# Editing a minibinder for a universal stress family protein

The target is a universal stress family protein from Rhodobacterales.

Target sequence: MYSRILVPVVFDPDHTPEAALEVAKAISNDDARVTILHVIEELPSYATRYVSGDFIEKSREDVKARLSQIADMVPGGEAMVVTGHSARTILEWAETHDSDCIIVSSHKPGVQDYFLGGTAARVVRYAQCSVHVVR

Starting binder sequence: GPDDFDAELNKFNMSDFLAFGGGPSVLEFELEGVTVDVIIVKNSEGIKIVILVEDENGEIKLFAKETLPPDATVREVRERIRELIRELLRELRQ

The predicted pose of the binder on its target:
């Protein structure tokens, strides 16, 4: 059983990450903390003057609001939005926050699948804690 | 070429992006010898489209910056981007 579970998510318009949340519930200790994490891609530095910081911040707030709704489905759930490169950010967050399990989902092939296809593989390969792969 | 940007635009999962909002997404392709970046950012107030052109010397220029309503459909967003890229293509060919 685990106490600090990290659940990285990529949004699917038709689904919540129900399978990953059920796994988190099933493997968590009674007082576990479950972090629902979304990694936002950085805007390239040359582009920052063409998109206002306020517009980006509102986008980040909207994503966090949606993640908070997902986190409310899990006891001890909390939402977190972090900017960076997907696999590296997940691994760094897990290490610095003492995650003892990362739950990653395997998504169907597609253009958007590259966030979790390659990300899931890198997380499994390099994580210093347990990794659960949901199919 | 013009077929290349259509292919890149079709690969982008616009439905997932527009349904949940998110941070910036950048589509990059070459058009008539220049690099084109299409930047899309959505929040509850709108969908911002920014098109940047990088020439062979690395100089970045703004071609278009538009905000669509937050309830714009996938088809409307794709079609607006296609329209803007067609306009850019015409300017590059002058």
């Amino acid at each position: 059983m685990y106490s600090r579970i990290l659940v990285p998510v990529v949004f699917d318009p038709d689904h919540t990450p129900e399978a990953a949340l059920e796994v988190a519930k099933a493997i968590s200790n009674d007082d576990a903390r479950v972090t629902i994490l979304h990694v936002i891609e950085e805007l390239p530095s040359y582009a920052t003057r063409y998109v206002s910081g306020d517009f980006i911040e509102k986008s980040r707030e909207d994503v966090k609001a949606r993640l908070s709704q997902i986190a409310d489905m899990v006891p001890g759930g909390e939402a977190m939005v972090v900017t960076g490169h997907s696999a590296r950010t997940i691994l760094e967050w897990a290490e610095t926050h003492d995650s003892d399990c990362i739950i990653v989902s395997s998504h169907k092939p597609g253009v958007q699948d590259y966030f979790l296809g390659g990300t899931a593989a890198r997380v499994v390969r390099y994580a210093q804690c347990s990794v659960h792969v949901v199919r | 070429g013009p077929d290349d940007f259509d292919a890149e635009l079709n690969k982008f999962n616009m439905s997932d992006f527009l349904a949940f909002g998110g941070g910036p997404s950048v589509l990059e392709f070459e058009l008539e010898g220049v690099t084109v970046d299409v930047i899309i950012v959505k929040n509850s107030e709108g969908i911002k489209i920014v098109i940047l052109v990088e020439d062979e010397n690395g100089e970045i220029k703004l071609f278009a910056k538009e905000t669509l309503p937050p309830d714009a459909t996938v088809r409307e967003v794709r079609e607006r981007i296609r329209e803007l890229i067609r306009e850019l293509l015409r300017e590059l060919r002058q």

All structures here are computer models, and every effect on binding is an estimate that no experiment has checked.

## 1. p.Gly21Gln

What happens when p.Gly21Gln gives a side chain to a glycine in a binder loop? Predicted binding stays about the same. The glycine only grazes the target's Val63, and glutamine, for all its length, merely brushes Val63 and Phe11. With no firm contact added at this position, the starting design remains the current lead.

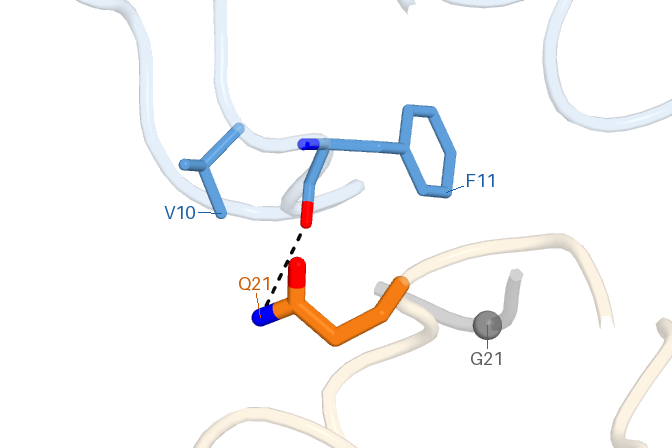
The p.Gly21Gln site near target Val10 and Phe11, with the old binder laid onto the new pose, the old residue gray, the new one orange and the target's residues blue. These views use one predicted model apiece and draw its polar contacts as dashes; the description keeps to bonds found in a majority of the models.

## 2. p.Phe20Tyr + p.Leu52Asp

How does the binder take p.Phe20Tyr + p.Leu52Asp, a hydroxyl in its second helix and a charge in its third strand? The modelled interaction gets weaker. Phe20 rests against the target's Phe11 and Asp12, whereas tyrosine finds no lasting partner. Leu52 nestles among target Tyr46, Ala47 and Tyr50, while aspartate only skims Tyr46. Either loss of nonpolar contact could be responsible, and neither edit is kept.

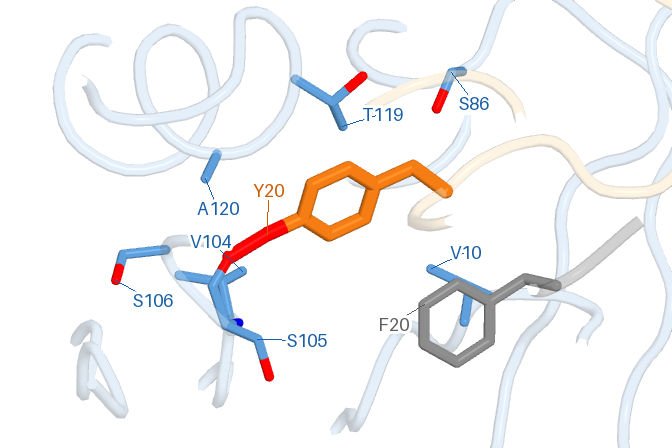
The p.Phe20Tyr site, with the old binder laid onto the new pose and target residues including Val10, Ser86, Val104 and Thr119.

## 3. p.Lys48Arg

Does p.Lys48Arg, trading one positive side chain for another in the third strand, make a difference? Hardly any is predicted. Lysine lies against the target's Val51 and Phe55, and arginine keeps only Phe55. Binder Ile39 and Val50 pick up Val51, which may compensate. The current lead keeps its lysine.

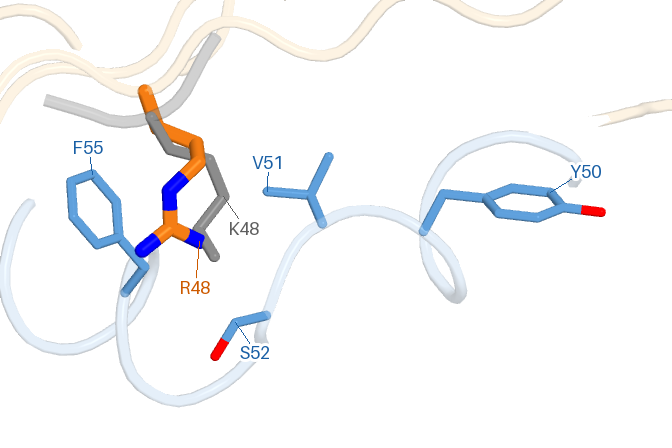
The p.Lys48Arg edit beside target Tyr50, Val51, Ser52 and Phe55.

## 4. p.Pro24Ile

What follows when p.Pro24Ile replaces a proline in the first strand? The edit is predicted to boost binding, and this mutant becomes the current lead. Proline touches the target's Leu43 and Ile56; isoleucine keeps Ile56 and reaches Ile40 instead of Leu43. Binder Phe20 gains target His38 and Val63, and a backbone hydrogen bond to target Ser59 passes from binder Gly22 to Gly23. Isoleucine is hydrophobic and suits a strand better than proline, so it plausibly helps this whole stretch settle against the target.

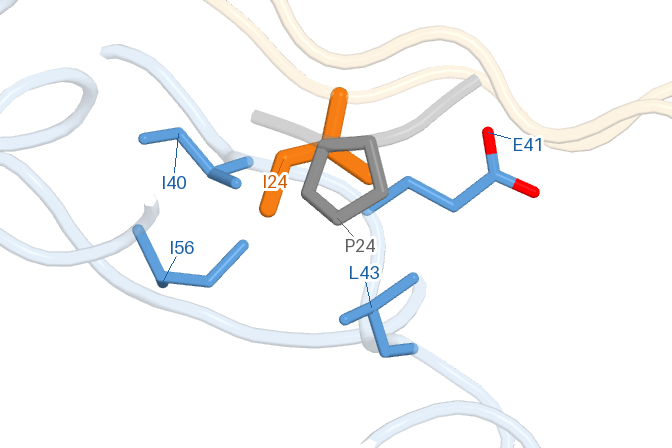
The p.Pro24Ile edit among target Ile40, Glu41, Leu43 and Ile56.

## 5. p.Leu62Phe

What does an aromatic ring in the fourth strand, p.Leu62Phe, do? It leaves modelled binding essentially level. Leucine and phenylalanine both lean on the target's Tyr50, and the ring finds no further partner, so it seems to do the same job. Leu62 stays.

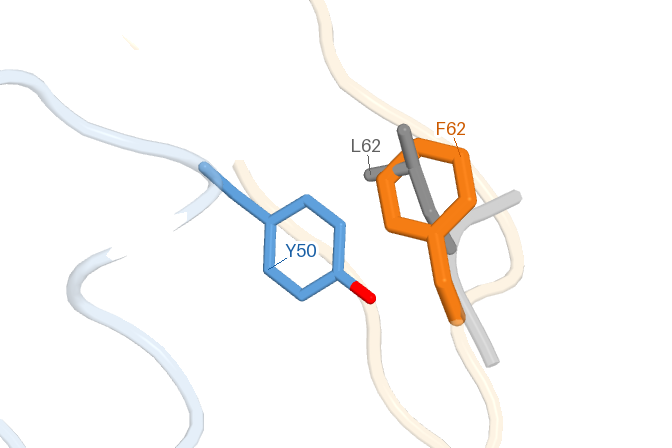
The p.Leu62Phe edit next to target Tyr50.

## 6. p.Phe20Asn + p.Ser44Pro

What about p.Phe20Asn + p.Ser44Pro, in the second helix and second strand? This pair is predicted to diminish binding sharply. Phe20 contacts the target's Phe11, His38 and Val63. Asparagine stays against Phe11 and forms hydrogen bonds with its backbone and with target Arg66, but gives up His38 and Val63.

Binder Ser44 hydrogen-bonds to target Asp62 through both backbone and side chain, while proline, with no amide hydrogen or hydroxyl, can only rest against it. The new bonds apparently fail to repay these losses, though the blame cannot be divided. Both edits are dropped.

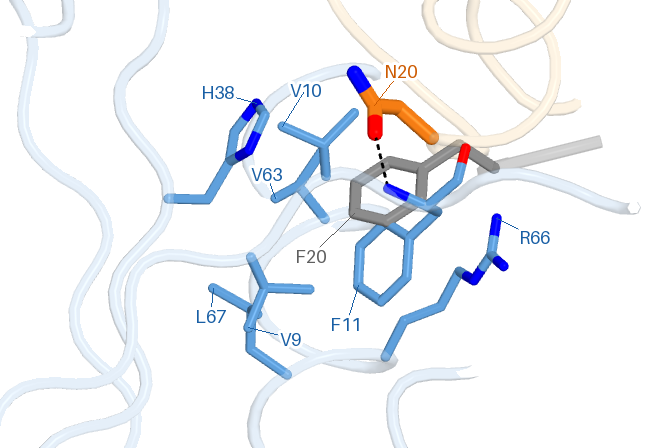
The p.Phe20Asn edit with target residues including Phe11, His38, Val63 and Arg66.

## 7. p.Lys42Gln

Does removing a second-strand charge with p.Lys42Gln matter? Computed binding is much as before. Either residue hydrogen-bonds to the target's Ser59 through its backbone, which probably explains why the side chain can change. The current lead retains Lys42.

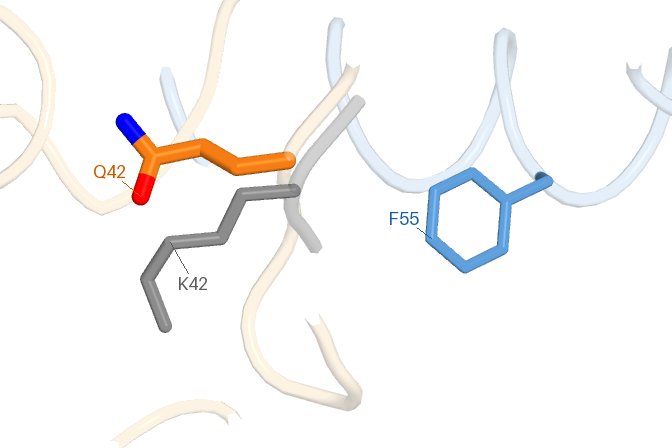
The p.Lys42Gln edit with target Phe55.

## 8. p.Gly21Arg + p.Val41Leu

Where does p.Gly21Arg + p.Val41Leu take us, enlarging a loop residue and a second-strand residue together? The modelled interaction gets much weaker. Unlike glycine, Arg21 forms a salt bridge with the target's Asp12 and lies against its Pro13. Leu41 keeps valine's contacts with target Val51 and Phe55 but loses Ile56. The binder also shifts, and its Asp16 leaves target Phe11 and Asp12. Added bulk at either site may disturb the fit more than a salt bridge can offset. The mutant is set aside.

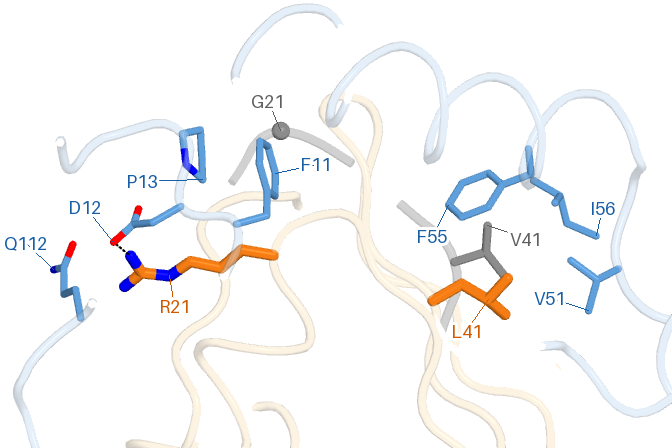
The p.Gly21Arg + p.Val41Leu edits with target residues including Asp12, Pro13, Val51, Phe55 and Ile56.

## 9. p.Gly23Ser

How does the first strand respond to the small side chain added by p.Gly23Ser? Binding is predicted to diminish. Glycine's backbone hydrogen bond to the target's Ser59 disappears, serine sits only loosely near target Phe11, His38, Ile40, Ser59 and Val63, and the binder changes position. The backbone probably needs a close approach here, which glycine allows. Gly23 is retained.

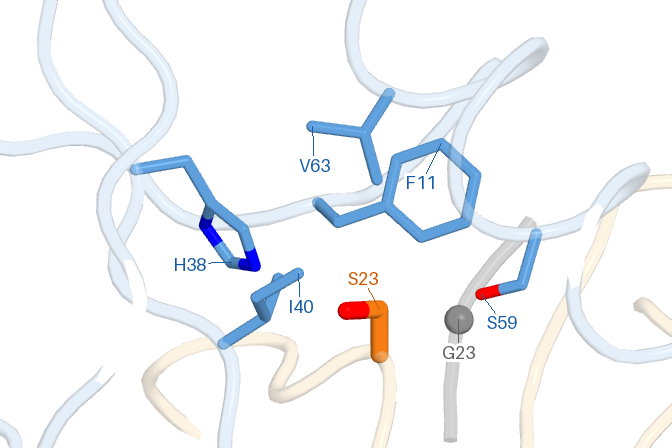
The p.Gly23Ser edit amid target Phe11, His38, Ile40, Ser59 and Val63.

## 10. p.Asn43Gln

What comes of lengthening a second-strand amide by one carbon with p.Asn43Gln? The modelled interaction becomes far weaker. Both side chains lie against the target's Phe55, Lys58 and Ser59, but only asparagine hydrogen-bonds to the backbone of Phe55. No other contact changes, which suggests that this bond matters and depends on exact reach. Asn43 stays in the current lead.

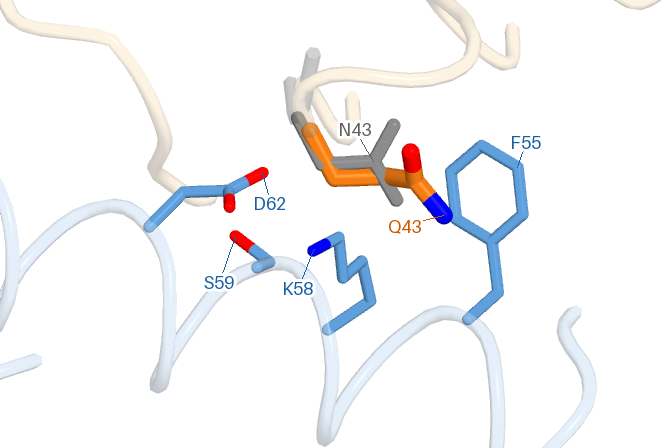
The p.Asn43Gln edit beside target Phe55, Lys58, Ser59 and Asp62.

## 11. p.Gly46Ala

And if p.Gly46Ala adds a methyl group to the third strand? No real change in binding is predicted. Alanine turns glycine's glancing touch on the target's Phe55 into a proper contact, while binder Lys48 loses target Val51. These may cancel, and the edit is not adopted.

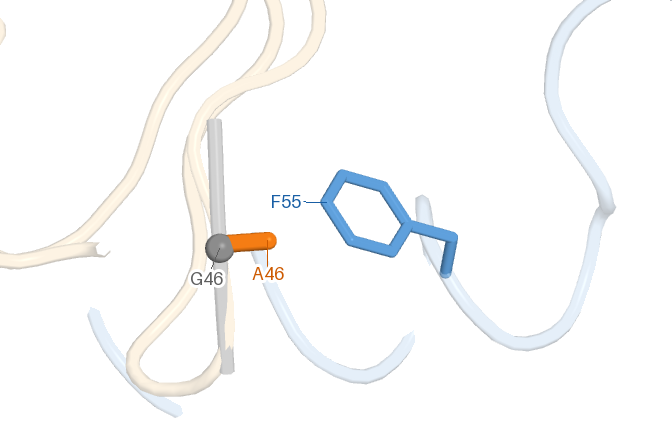
The p.Gly46Ala edit near target Phe55.

## 12. p.Phe20Trp + p.Leu62Val

How does p.Phe20Trp + p.Leu62Val fare, with a larger ring in the second helix and a smaller side chain in the fourth strand? It is predicted to diminish binding. Tryptophan keeps the target's Phe11 and reaches Arg66, but lacks phenylalanine's contacts with His38 and Val63. Valine, like leucine, still meets target Tyr50, although binder Lys65 loses it. The larger ring may fit poorly, but its effect is not isolated. Neither edit goes forward.

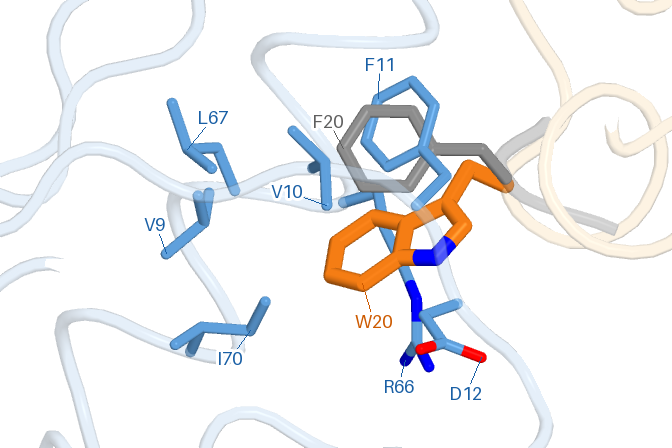
The p.Phe20Trp edit with target residues including Val9, Phe11, Arg66 and Leu67.

## 13. p.Asp16Asn + p.Val26Leu

What results from p.Asp16Asn + p.Val26Leu, which neutralizes a second-helix charge and extends a first-strand side chain? Predicted binding holds roughly steady. Asparagine removes a negative charge close to the target's Asp12 and keeps Phe11, but loses contact with Asp12 and Pro13. Leucine keeps target Pro44 while giving up valine's contact and backbone hydrogen bond with target Glu41. Relief from repulsion might balance these losses. The current lead is unchanged.

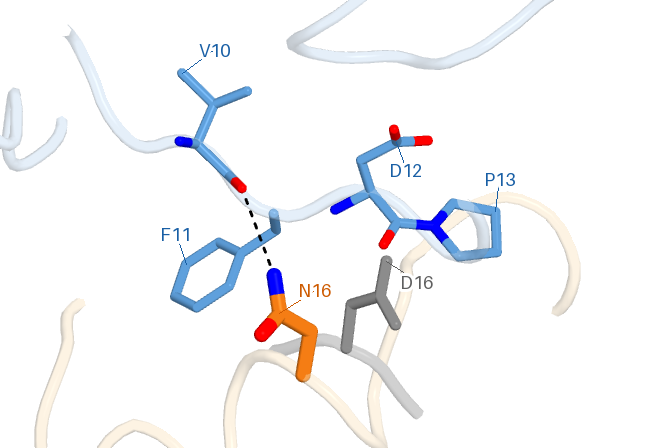
The p.Asp16Asn edit alongside target Val10, Phe11, Asp12 and Pro13.

## 14. p.Val50Ala

What happens when p.Val50Ala trims a third-strand side chain? The modelled interaction weakens. The binder's valine reaches the target's Tyr50, whereas alanine makes no sustained contact, and binder Ile24 and Val41 both lose target Ile56. Some contacts appear elsewhere, but alanine seems too short to fill this part of the hydrophobic face. Valine is kept.

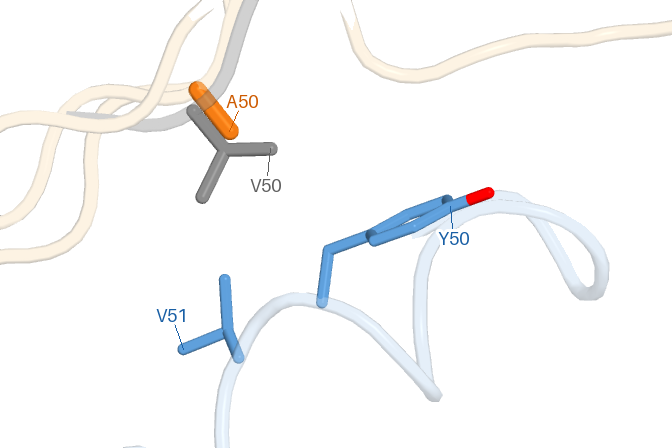
The p.Val50Ala edit with target Tyr50 and Val51.

## 15. p.Lys48Glu + p.Glu54Leu

What should we expect from p.Lys48Glu + p.Glu54Leu, reversing one third-strand charge and removing another? The modelled interaction gets stronger, and both edits enter the current lead. Glu48 gives up lysine's contact with the target's Val51, keeps Phe55, and hydrogen-bonds to the backbone and side chain of target Ser52. Glu54 has no regular partner, but leucine there lies against target Tyr46. A carboxylate suits backbone and hydroxyl donors, and leucine suits an aromatic ring, so either edit or both could supply the gain.

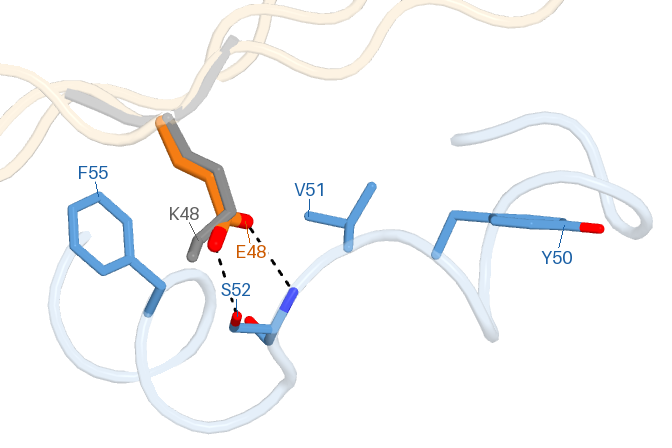
The p.Lys48Glu edit beside target Tyr50, Val51, Ser52 and Phe55.

## 16. p.Phe17Gly + p.Leu52Asp

How does p.Phe17Gly + p.Leu52Asp play out, with glycine in the second helix and an acid in the third strand? Binding is predicted to diminish greatly. Glycine loses phenylalanine's contact with the target's Phe11 and may also loosen the helix. Aspartate only brushes target Tyr46, Ala47 and Tyr50, where leucine sits snugly, and the binder shifts. Both mutants carrying Asp52 fare poorly, consistent with a patch that disfavors charge, though neither tests it alone. The pair is discarded.

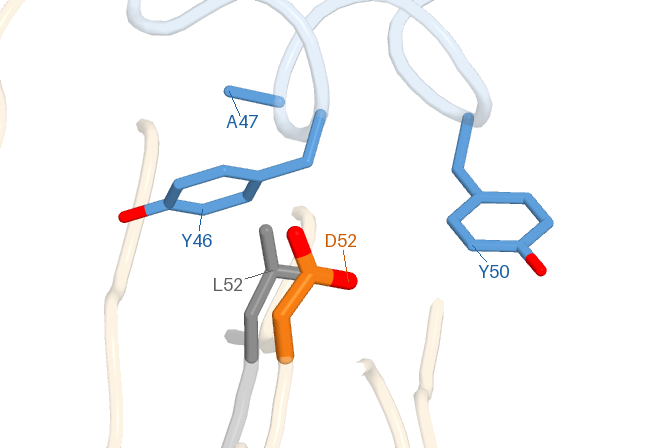
The p.Leu52Asp edit with target Tyr46, Ala47 and Tyr50.

## 17. p.Ile39Met + p.Leu54Tyr

What do the longer side chains of p.Ile39Met + p.Leu54Tyr do in the second and third strands? They weaken the modelled interaction. Methionine keeps isoleucine's contacts with the target's Leu43 and Val51 and adds Ala47, while tyrosine, like leucine, meets target Tyr46. These local contacts do not explain the decline. Elsewhere, binder Val26 loses target Pro44 and binder Val41 loses target Ile56, which may contribute. Ile39 and Leu54 stay.

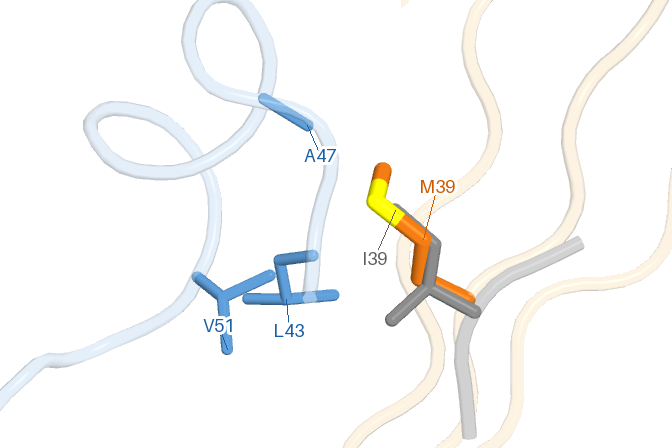
The p.Ile39Met edit among target Leu43, Ala47 and Val51.

## 18. p.Lys65Asn

Does p.Lys65Asn, a shorter and neutral residue in the fourth strand, change anything? Predicted binding is nearly unaltered. Lysine hydrogen-bonds to the target's Ser52 and the backbone of its Tyr50, while asparagine holds neither. Binder Glu48 also loses its bond to the Ser52 side chain, though it gains target Val51. These bonds may be worth little, perhaps because water can replace them. The edit is not taken up.

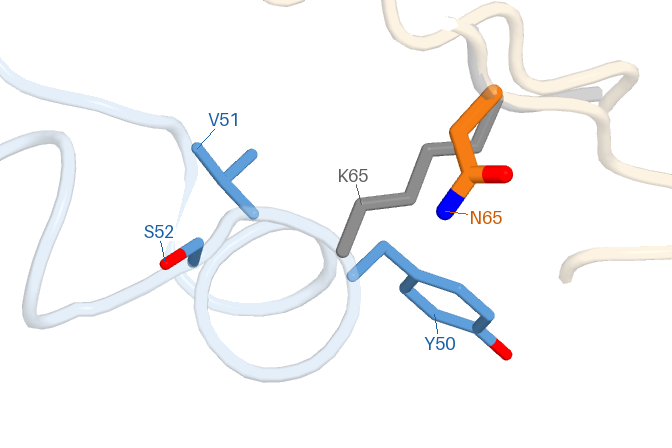
The p.Lys65Asn edit near target Tyr50, Val51 and Ser52.

## What this target wants from a binder

The best design overall carries p.Pro24Ile + p.Lys48Glu + p.Glu54Leu. Its modelled interaction is far stronger than the starting design's, and its interface is predicted with confidence.

Final binder sequence: GPDDFDAELNKFNMSDFLAFGGGISVLEFELEGVTVDVIIVKNSEGIEIVILVLDENGEIKLFAKETLPPDATVREVRERIRELIRELLRELRQ

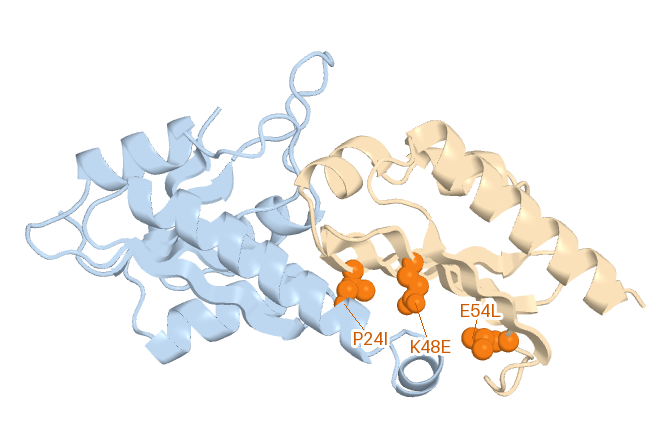
The whole final complex, with the target pale blue, the binder pale orange and the side chains from p.Pro24Ile + p.Lys48Glu + p.Glu54Leu as orange spheres.

The predictions favor a broad hydrophobic face on the binder's strands. Ile24 meets target Ile40 and Ile56, while binder Ile39 and Val41 cover target Leu43, Val51, Phe55 and Ile56. Binder Val50, Leu52 and Leu54 lie along the target helix bearing Tyr46 and Tyr50. Branched, nonpolar side chains appear to suit these sites, with the clearest evidence at positions 24 and 50. In the binder's second helix, Phe17 and Phe20 engage target Phe11 and look worth keeping, although they are only ever replaced alongside another edit.

The favored polar contacts seem to depend on precise geometry: binder Gly23 approaches target Ser59, and binder Asn43 reaches the backbone of target Phe55. Paired edits give more tentative support to binder Ser44 facing target Asp62 and binder Glu48 facing target Ser52. Binder positions 42, 46, 62 and 65 tolerate the single edits tried.

The predictions argue against adding a side chain at binder position 23, lengthening 43 or shortening 50, and less directly against an acid at 52 or proline at 44. They also caution against accepting a new salt bridge or hydrogen bond at the cost of the existing fit.